# Changes to a helical minibinder against the putative isochorismatase PncA

A loop tryptophan followed by two prolines marked the binding site on the target, the bacterial putative isochorismatase family protein PncA. Structures and outcomes alike were computed rather than measured, with each shift in binding reflecting how a prediction model rated that variant's interface.

Target sequence: MKKALLVIDMLNDFINPKGNLYIGESGEKIIPFIKERITEFRKNDKVIYLCDAHADDDKEFKDWPPHAIKGSWGAQVVDEIAPQPEDTVVEKKTYDGFIKTELESILEKENVSEIYVVGVLTNICVLYTSAHAKMLGYPVTVYRKGCASITPEKHEWALKEMSESLKIEVL

Starting binder: NLRRLRKFLINEIAKLQKKLRRQQRRQRRRRRKKGQKKPTKAEKKENEKLEDKLQKYIELFHEALAQ

Here is the predicted structure of the unmutated complex.
Amino acid sequence: MKKALLVIDMLNDFINPKGNLYIGESGEKIIPFIKERITEFRKNDKVIYLCDAHADDDKEFKDWPPHAIKGSWGAQVVDEIAPQPEDTVVEKKTYDGFIKTELESILEKENVSEIYVVGVLTNICVLYTSAHAKMLGYPVTVYRKGCASITPEKHEWALKEMSESLKIEVL
Amino acid sequence: NLRRLRKFLINEIAKLQKKLRRQQRRQRRRRRKKGQKKPTKAEKKENEKLEDKLQKYIELFHEALAQ
């Protein structure tokens, strides 16, 4: 039985000051915590990166500036926590890391029994992916120190929603 | 109205991204002809002007979104 750490959208476009949709210093501040968790999970458990990977003409760009274009620097995980060959990378085109991806089949194939979550944004991709995992029946834990959003208010609101409504453990 | 502001900012950000990519392509072509691989100080300074404007518009977009 294995644990899985989901590392959500820690991409240059969101986290790097030169990124196309830079979220501010809050995104950089969570990097040390995420790095420590990745190092620990690599010992005996799974590290799975969930990464936005959009086509140039993605319909999402009606509501968001162009970002995380597949193959671009902006779609790469930040250097500080870059994937290693033994890690798994799952590309996604929506907020939810499960929709039209191989994530569910990977979790089953690897005999994952518990899911842990870090990344951005707390109230969007983190929330919706964590909710989906919970509805599939996984025990889910979200590390608050490993998540960030645009504002503290949106971050705290999402953590409270996950804890109170979804019964997700928030550490 | 915030909806119109967000759409305006999305469009302006996209235009700036395009302009920066075109500028960087021209710089790379010039460097290739001269056998140079690293961006010059002048090229970096030119890029910074667009990058700074882009960052300011992205901040405004997030502010508008947070309203």
């Amino acid at each position: 039985m294995k644990k899985a750490l989901l590392v959500i959208d820690m991409l240059n476009d969101f986290i790097n000051p030169k990124g196309n949709l830079y979220i501010g210093e809050s995104g950089e501040k969570i990097i040390p915590f995420i790095k420590e968790r990745i190092t620990e999970f690599r010992k005996n458990d799974k590290v799975i990166y969930l990464c936005d990977a959009h086509a140039d003409d993605d319909k999402e760009f009606k509501d968001w500036p162009p970002h995380a274009i597949k193959g671009s620097w902006g779609a790469q995980v930040v250097d500080e926590i870059a994937p290693q060959p033994e890690d798994t990378v799952v590309e996604k085109k929506t907020y939810d890391g499960f929709i039209k991806t191989e994530l569910e089949s990977i979790l089953e194939k690897e005999n994952v029994s518990e899911i842990y979550v870090v990344g951005v944004l707390t109230n969007i991709c983190v929330l919706y992916t964590s909710a989906h995992a919970k509805m599939l029946g996984y025990p889910v834990t979200v590390y608050r120190k490993g998540c960030a959003s645009i504002t503290p208010e949106k971050h705290e609101w999402a953590l409270k929603e996950m804890s109170e409504s979804l019964k997700i453990e928030v550490l | 109205n915030l909806r119109r502001l967000r759409k305006f900012l999305i469009n302006e950000i996209a235009k700036l991204q395009k302009k920066l990519r075109r500028q960087q392509r021209r710089q790379r072509r010039r460097r290739r002809k001269k056998g140079q691989k690293k961006p010059t100080k002048a090229e970096k300074k030119e890029n910074e002007k667009l990058e700074d404007k882009l960052q300011k518009y992205i901040e405004l977009f997030h502010e508008a979104l947070a309203q």

The binder's first helix lay against the target's W64, P65 and P66, while its second spanned W64, the loop around L21, and I150. Each step was compared with the parent sequence, the best design up to that point. All changes were in the binder.

## E51D+F61R+A66T

E51D+F61R+A66T sent computed binding down sharply. Binder F61, in the second helix, had rested against the target's L21, W64 and P65, while E51 and A66 only grazed the target. The variant could not be placed reliably. A charged arginine on that nonpolar patch was a plausible cause, though not an isolated one.

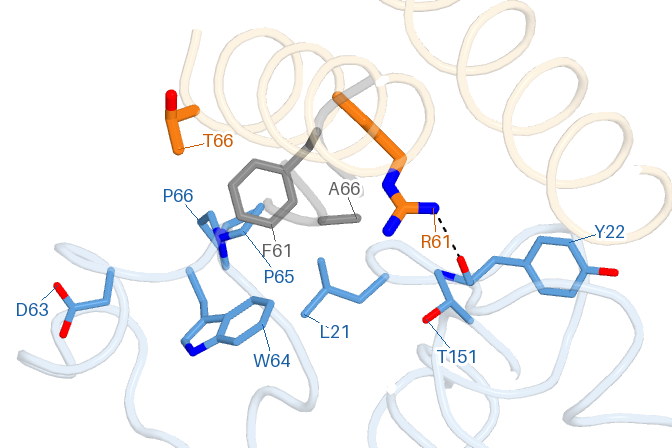
F61R and A66T near target L21, W64, P65 and T151, with old side chains gray, new ones orange and target residues blue. Throughout, dashed lines are the polar contacts of just the one model drawn; the text goes by what most predictions agree on, which may be fewer bonds.

## I58A+A66Y

I58A+A66Y was disfavored by the calculation. Shortening I58 in the second helix kept its contact with target L21 but lost N20. Y66 hydrogen-bonded to target N123 and lay against I150 and K154, where alanine had hardly reached the surface. These gains may not have offset the thinner packing at 58.

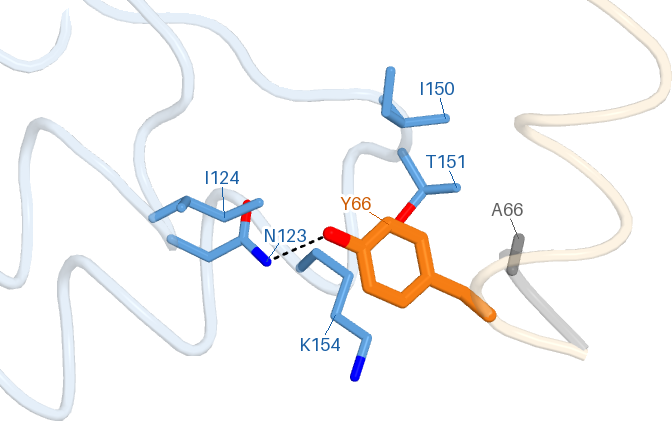
A66Y beside target N123, I150 and K154.

## I10M+A14R+I58L

I10M+A14R+I58L was predicted to diminish binding greatly. I10 had covered target D63, W64 and P65, A14 had sat against P66, and I58 had met N20 and L21. No dependable complex emerged. A long, charged arginine may have fitted poorly where a methyl group had faced proline.

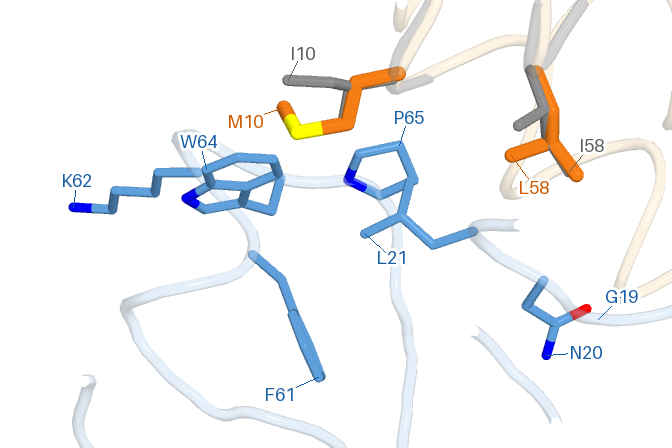
I10M and I58L near target L21, W64 and P65, with the variant overlaid on the parent's pose.

## A14L+I58A+F61P

With A14L+I58A+F61P, computed binding went down steeply and the binder's position became uncertain. Proline removed the ring that had faced target L21, W64 and P65, and probably distorted the second helix. The other changes added bulk opposite target P66 and removed it beside N20.

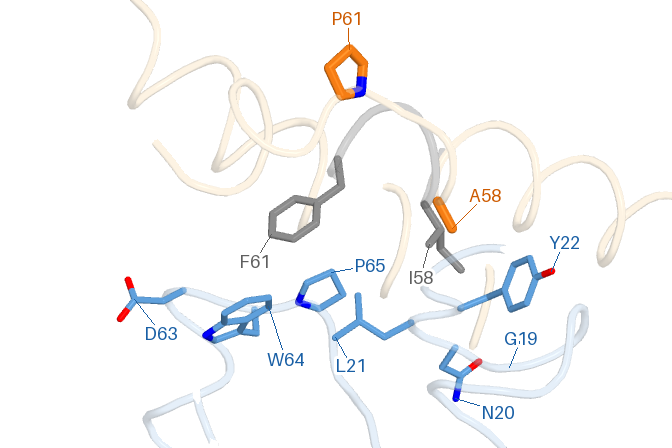
F61P and I58A near target N20, L21 and W64, superimposed on the parent's pose.

## Q17H+Q55I+H62V

The calculation strongly disfavored Q17H+Q55I+H62V. Binder Q17 had hydrogen-bonded to the backbone of target P66, and H62 to that of Y22, whereas Q55 only brushed P17 and Y22. The variant had no convincing placement. Valine offers no side-chain hydrogen bond and histidine lacks glutamine's reach, so both polar anchors may have been lost.

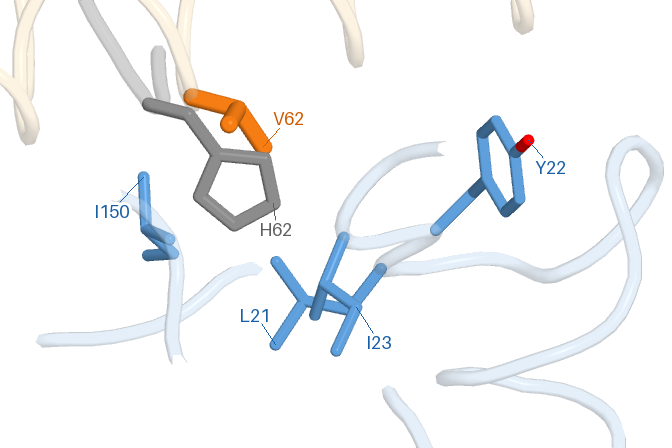
H62V beside target L21, Y22, I23 and I150.

## A14L+F61L

A14L+F61L was predicted to diminish binding severely, leaving the complex ill defined. Both positions stayed hydrophobic, which pointed to shape: leucine may have crowded target P66 at position 14, or covered L21, W64 and P65 less fully than the flat ring of binder F61.

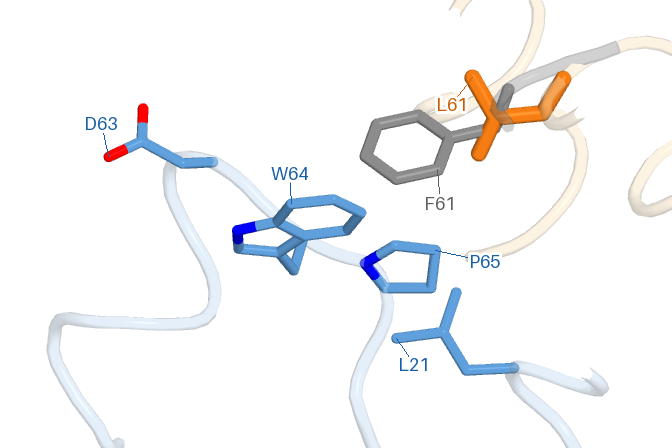
F61L facing target L21, W64 and P65.

## Q17A+Q55L

Computed binding went down with Q17A+Q55L. A17 lost glutamine's packing and backbone hydrogen bond at target P66 and scarcely reached N20. L55 settled against target Y22, but this nonpolar contact apparently did not make up for the missing amide.

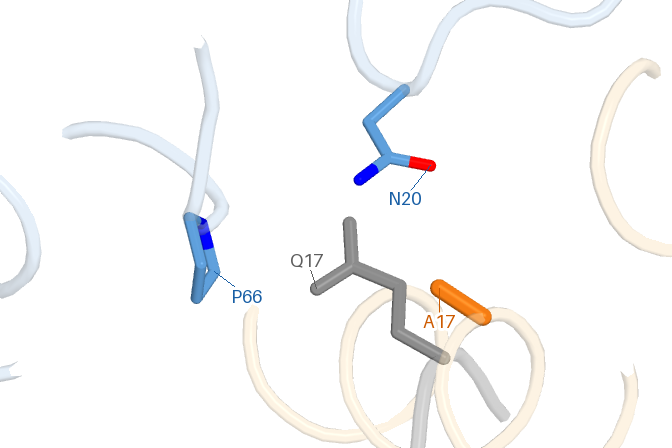
Q17A near target N20 and P66.

## A14Y+E51L

A14Y+E51L was heavily disfavored by the calculation, and no trustworthy arrangement was found. Tyrosine put a large ring where A14 had fitted against target P66, possibly forcing the first helix away. E51L also removed a negative charge that had been in faint contact with target K18.

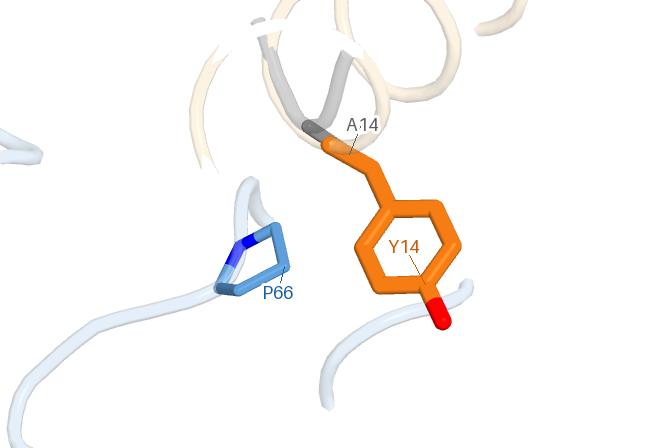
A14Y opposite target P66.

## I10L+Q17M+L65F

For I10L+Q17M+L65F, computed binding fell a long way. Binder I10 and L65 had both touched target W64, and their replacements altered the branching and bulk around it. Methionine could not supply Q17's hydrogen bond to target P66. Without a reliable model of the complex, these effects remained inferences.

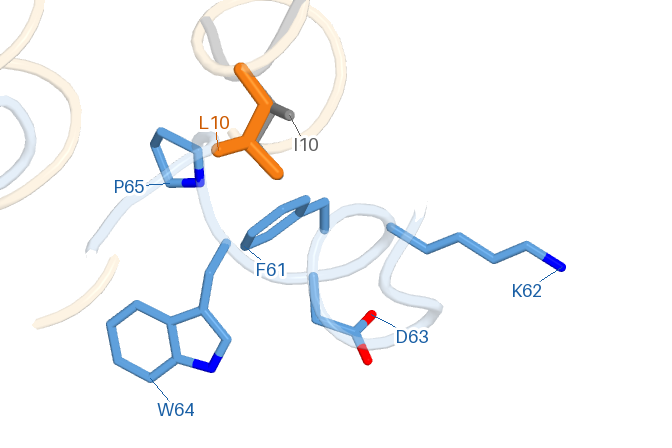
I10L near target D63, W64 and P65, with the variant laid over the parent's pose.

## Q17Y+F61Y+A66D

Q17Y+F61Y+A66D was predicted to diminish binding markedly, and the binder found no clear position. The changes replaced the amide at target P66 with a bulky ring, added a hydroxyl facing the nonpolar L21, W64 and P65, and put an acid near T151 and K154. Either tyrosine could have been a poor fit.

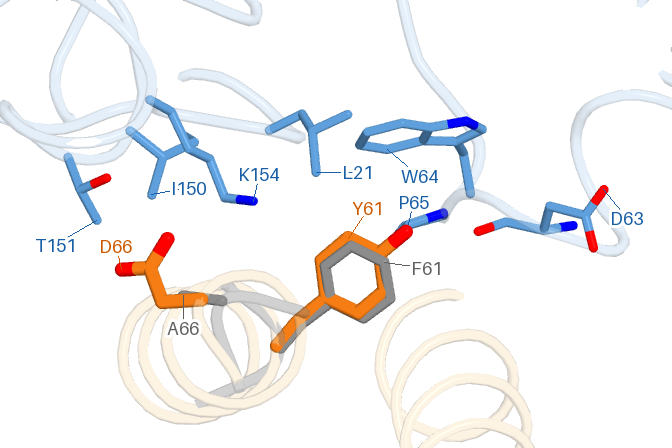
F61Y and A66D near target L21, W64 and K154, shown in the parent's pose.

## R6I+H62Y

R6I+H62Y was predicted to boost binding and became the parent sequence. Like histidine, Y62 lay against target L21 and I150, but it also covered Y22 and I23, and its hydrogen bond went to the backbone of L21 instead of Y22. Binder Q17 gained a hydrogen bond to the target's N20 backbone.

Position 6, in the first helix, made no lasting target contact before or after. The larger ring at 62, combining nonpolar surface with a hydroxyl, was therefore the likelier contributor, although neither change was tried alone.

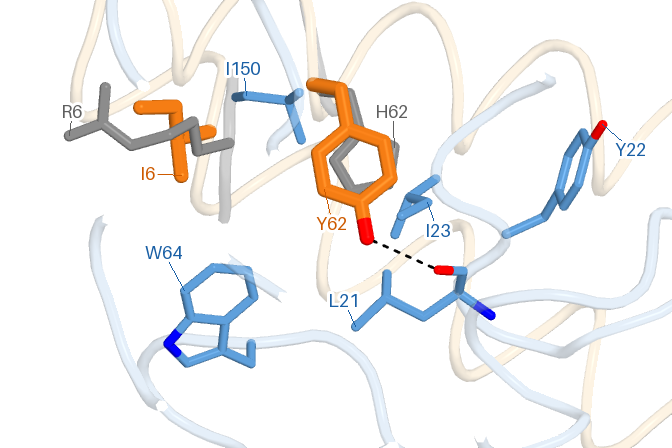
H62Y and R6I, with target L21, Y22, I23 and I150.

## Q17S+E51D

Q17S+E51D drove computed binding far down. Both side chains kept their polar character but became shorter. S17 lost the backbone hydrogen bonds to target N20 and P66, and D51 only skimmed K18, with which E51 had formed a salt bridge in this parent. Binder Q55 gained a hydrogen bond to the target's G19 backbone, but reach at 17, 51 or both seemed to matter more.

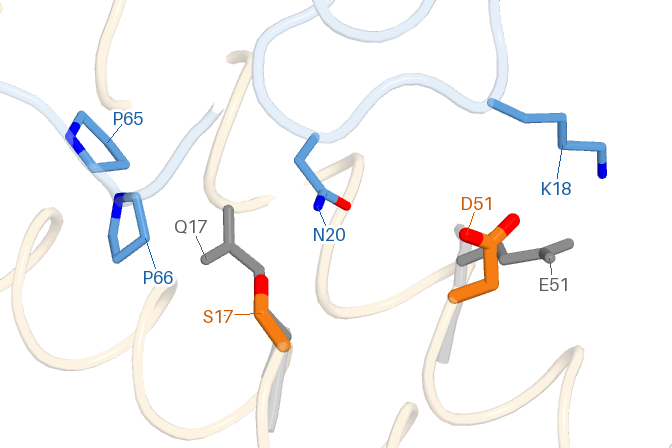
Q17S and E51D near target K18, N20 and P66.

## Q17I+R32K+Q55L

The calculation disfavored Q17I+R32K+Q55L by a wide margin and gave no credible complex. Isoleucine could not reproduce Q17's hydrogen bonds to target N20 and P66. That loss was the likeliest explanation, since R32 had no persistent target contact and Q55 was peripheral.

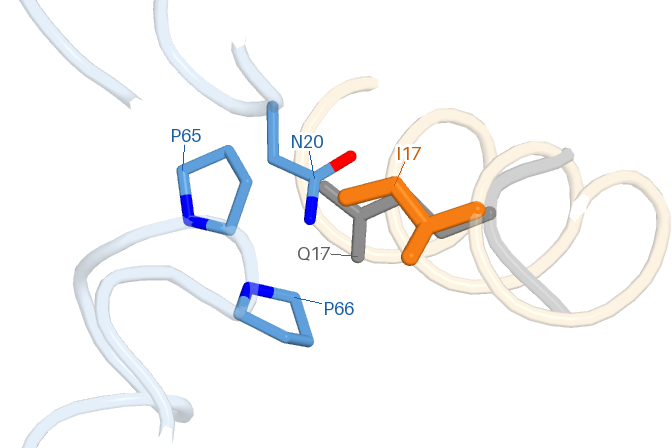
Q17I near target N20 and P66, with the variant superimposed on the parent's pose.

## I10Y+Q17V+I58V

A large drop in computed binding followed I10Y+Q17V+I58V, and the binding mode was unresolved. Tyrosine added bulk against target D63, W64 and P65, V17 lacked the amide that had linked N20 and P66, and V58 offered L21 less surface. Any of these could have contributed.

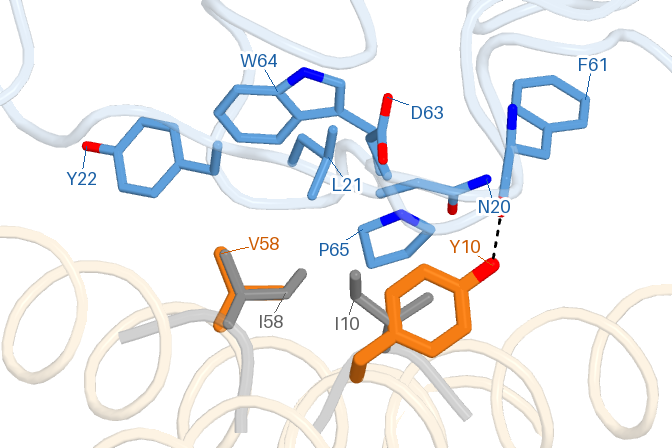
I10Y and I58V near target L21, D63, W64 and P65.

## E43D+L54K+L60A

E43D+L54K+L60A was favored by the calculation and was carried forward, together with R6I+H62Y. In the second helix, L54 had only grazed target N20, whereas K54 hydrogen-bonded to N20 and to the backbone of K18. Binder E51 now packed against K18.

Lysine's long, amine-tipped side chain appeared to suit this polar stretch of loop. Positions 43 and 60 had no steady contact with the target in either form, but indirect effects from them could not be excluded.

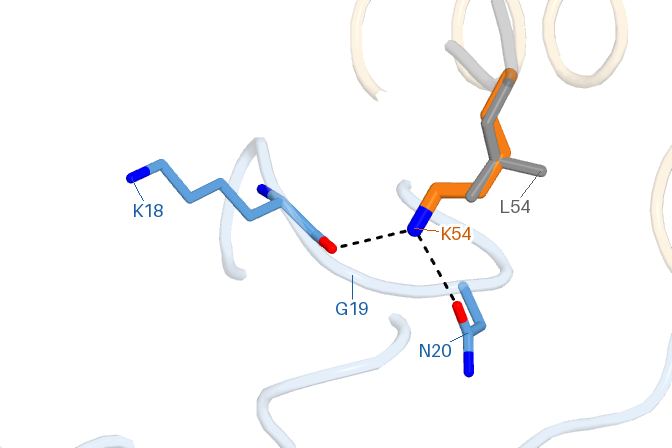
L54K beside target K18, G19 and N20.

## A14S+I58L

Computed binding went down for A14S+I58L. S14 still touched target P66, while L58 kept L21 but exchanged N20 for Y22. Binder Q17 and K54 lost their backbone hydrogen bonds to target N20 and K18, respectively, and E51 traded packing on K18 for a salt bridge. These modest changes may have shifted the loop's fit against the binder.

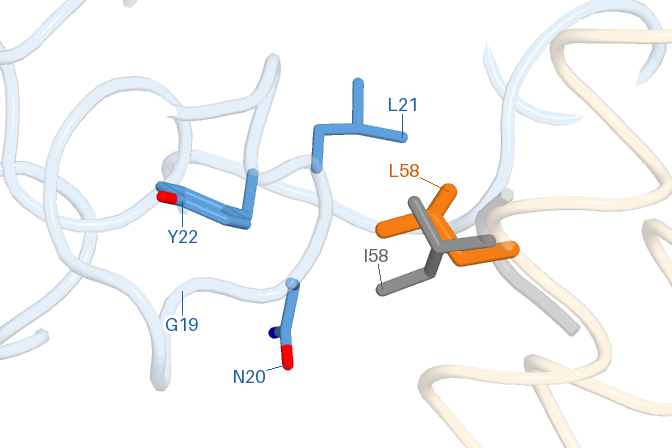
I58L near target N20, L21 and Y22.

## K49P+K53E+Q55L

K49P+K53E+Q55L was predicted to diminish binding. Positions 49 and 53 stayed clear of any stable target contact, L55 only brushed target Y22, and binder Q17 lost its packing against P66. The contacts explained little of this result, though proline may have disturbed the second helix.

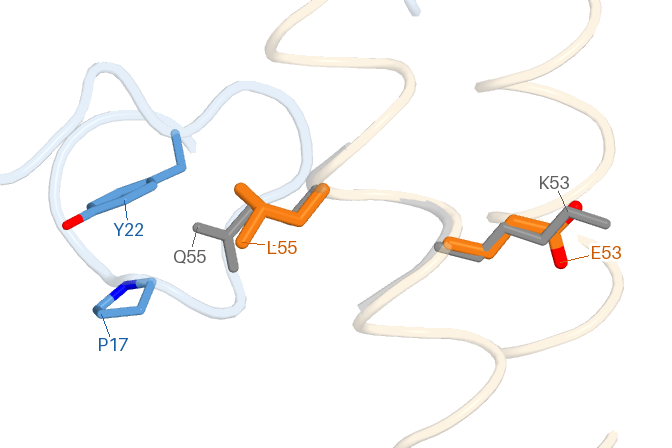
Q55L and K53E, with target P17 and Y22.

## What the predictions favor at this site

The best design carried R6I+E43D+L54K+L60A+H62Y. Its predicted binding was far above that of the starting binder, and its interface was modelled with confidence.

Final binder: NLRRLIKFLINEIAKLQKKLRRQQRRQRRRRRKKGQKKPTKADKKENEKLEDKKQKYIEAFYEALAQ

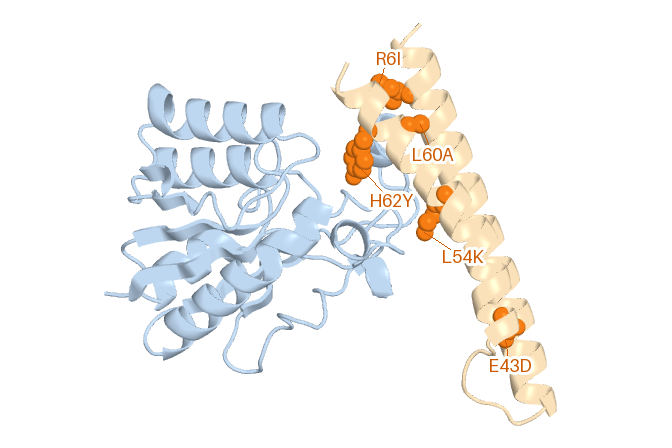
The final complex, with the target pale blue, the binder pale orange and side chains that differ from the start as orange spheres.

The predictions favored a closely fitted nonpolar face over the target's L21, W64, P65 and P66, supplied by binder I10, I13, a small A14, I58, an aromatic F61 and L65. Around it, they favored side chains long enough to hydrogen-bond to the target's loop backbone: glutamine at 17 for N20 and P66, lysine at 54 for K18, and tyrosine at 62 for L21, with its ring also covering Y22, I23 and I150. Glutamate was retained at 51, beside target K18.

Because changes always came in groups, no single position's role was proven. Even so, the predictions argued against replacing binder Q17 or F61, enlarging A14, reshaping I10 or I58, making position 55 hydrophobic, or putting proline in the second helix.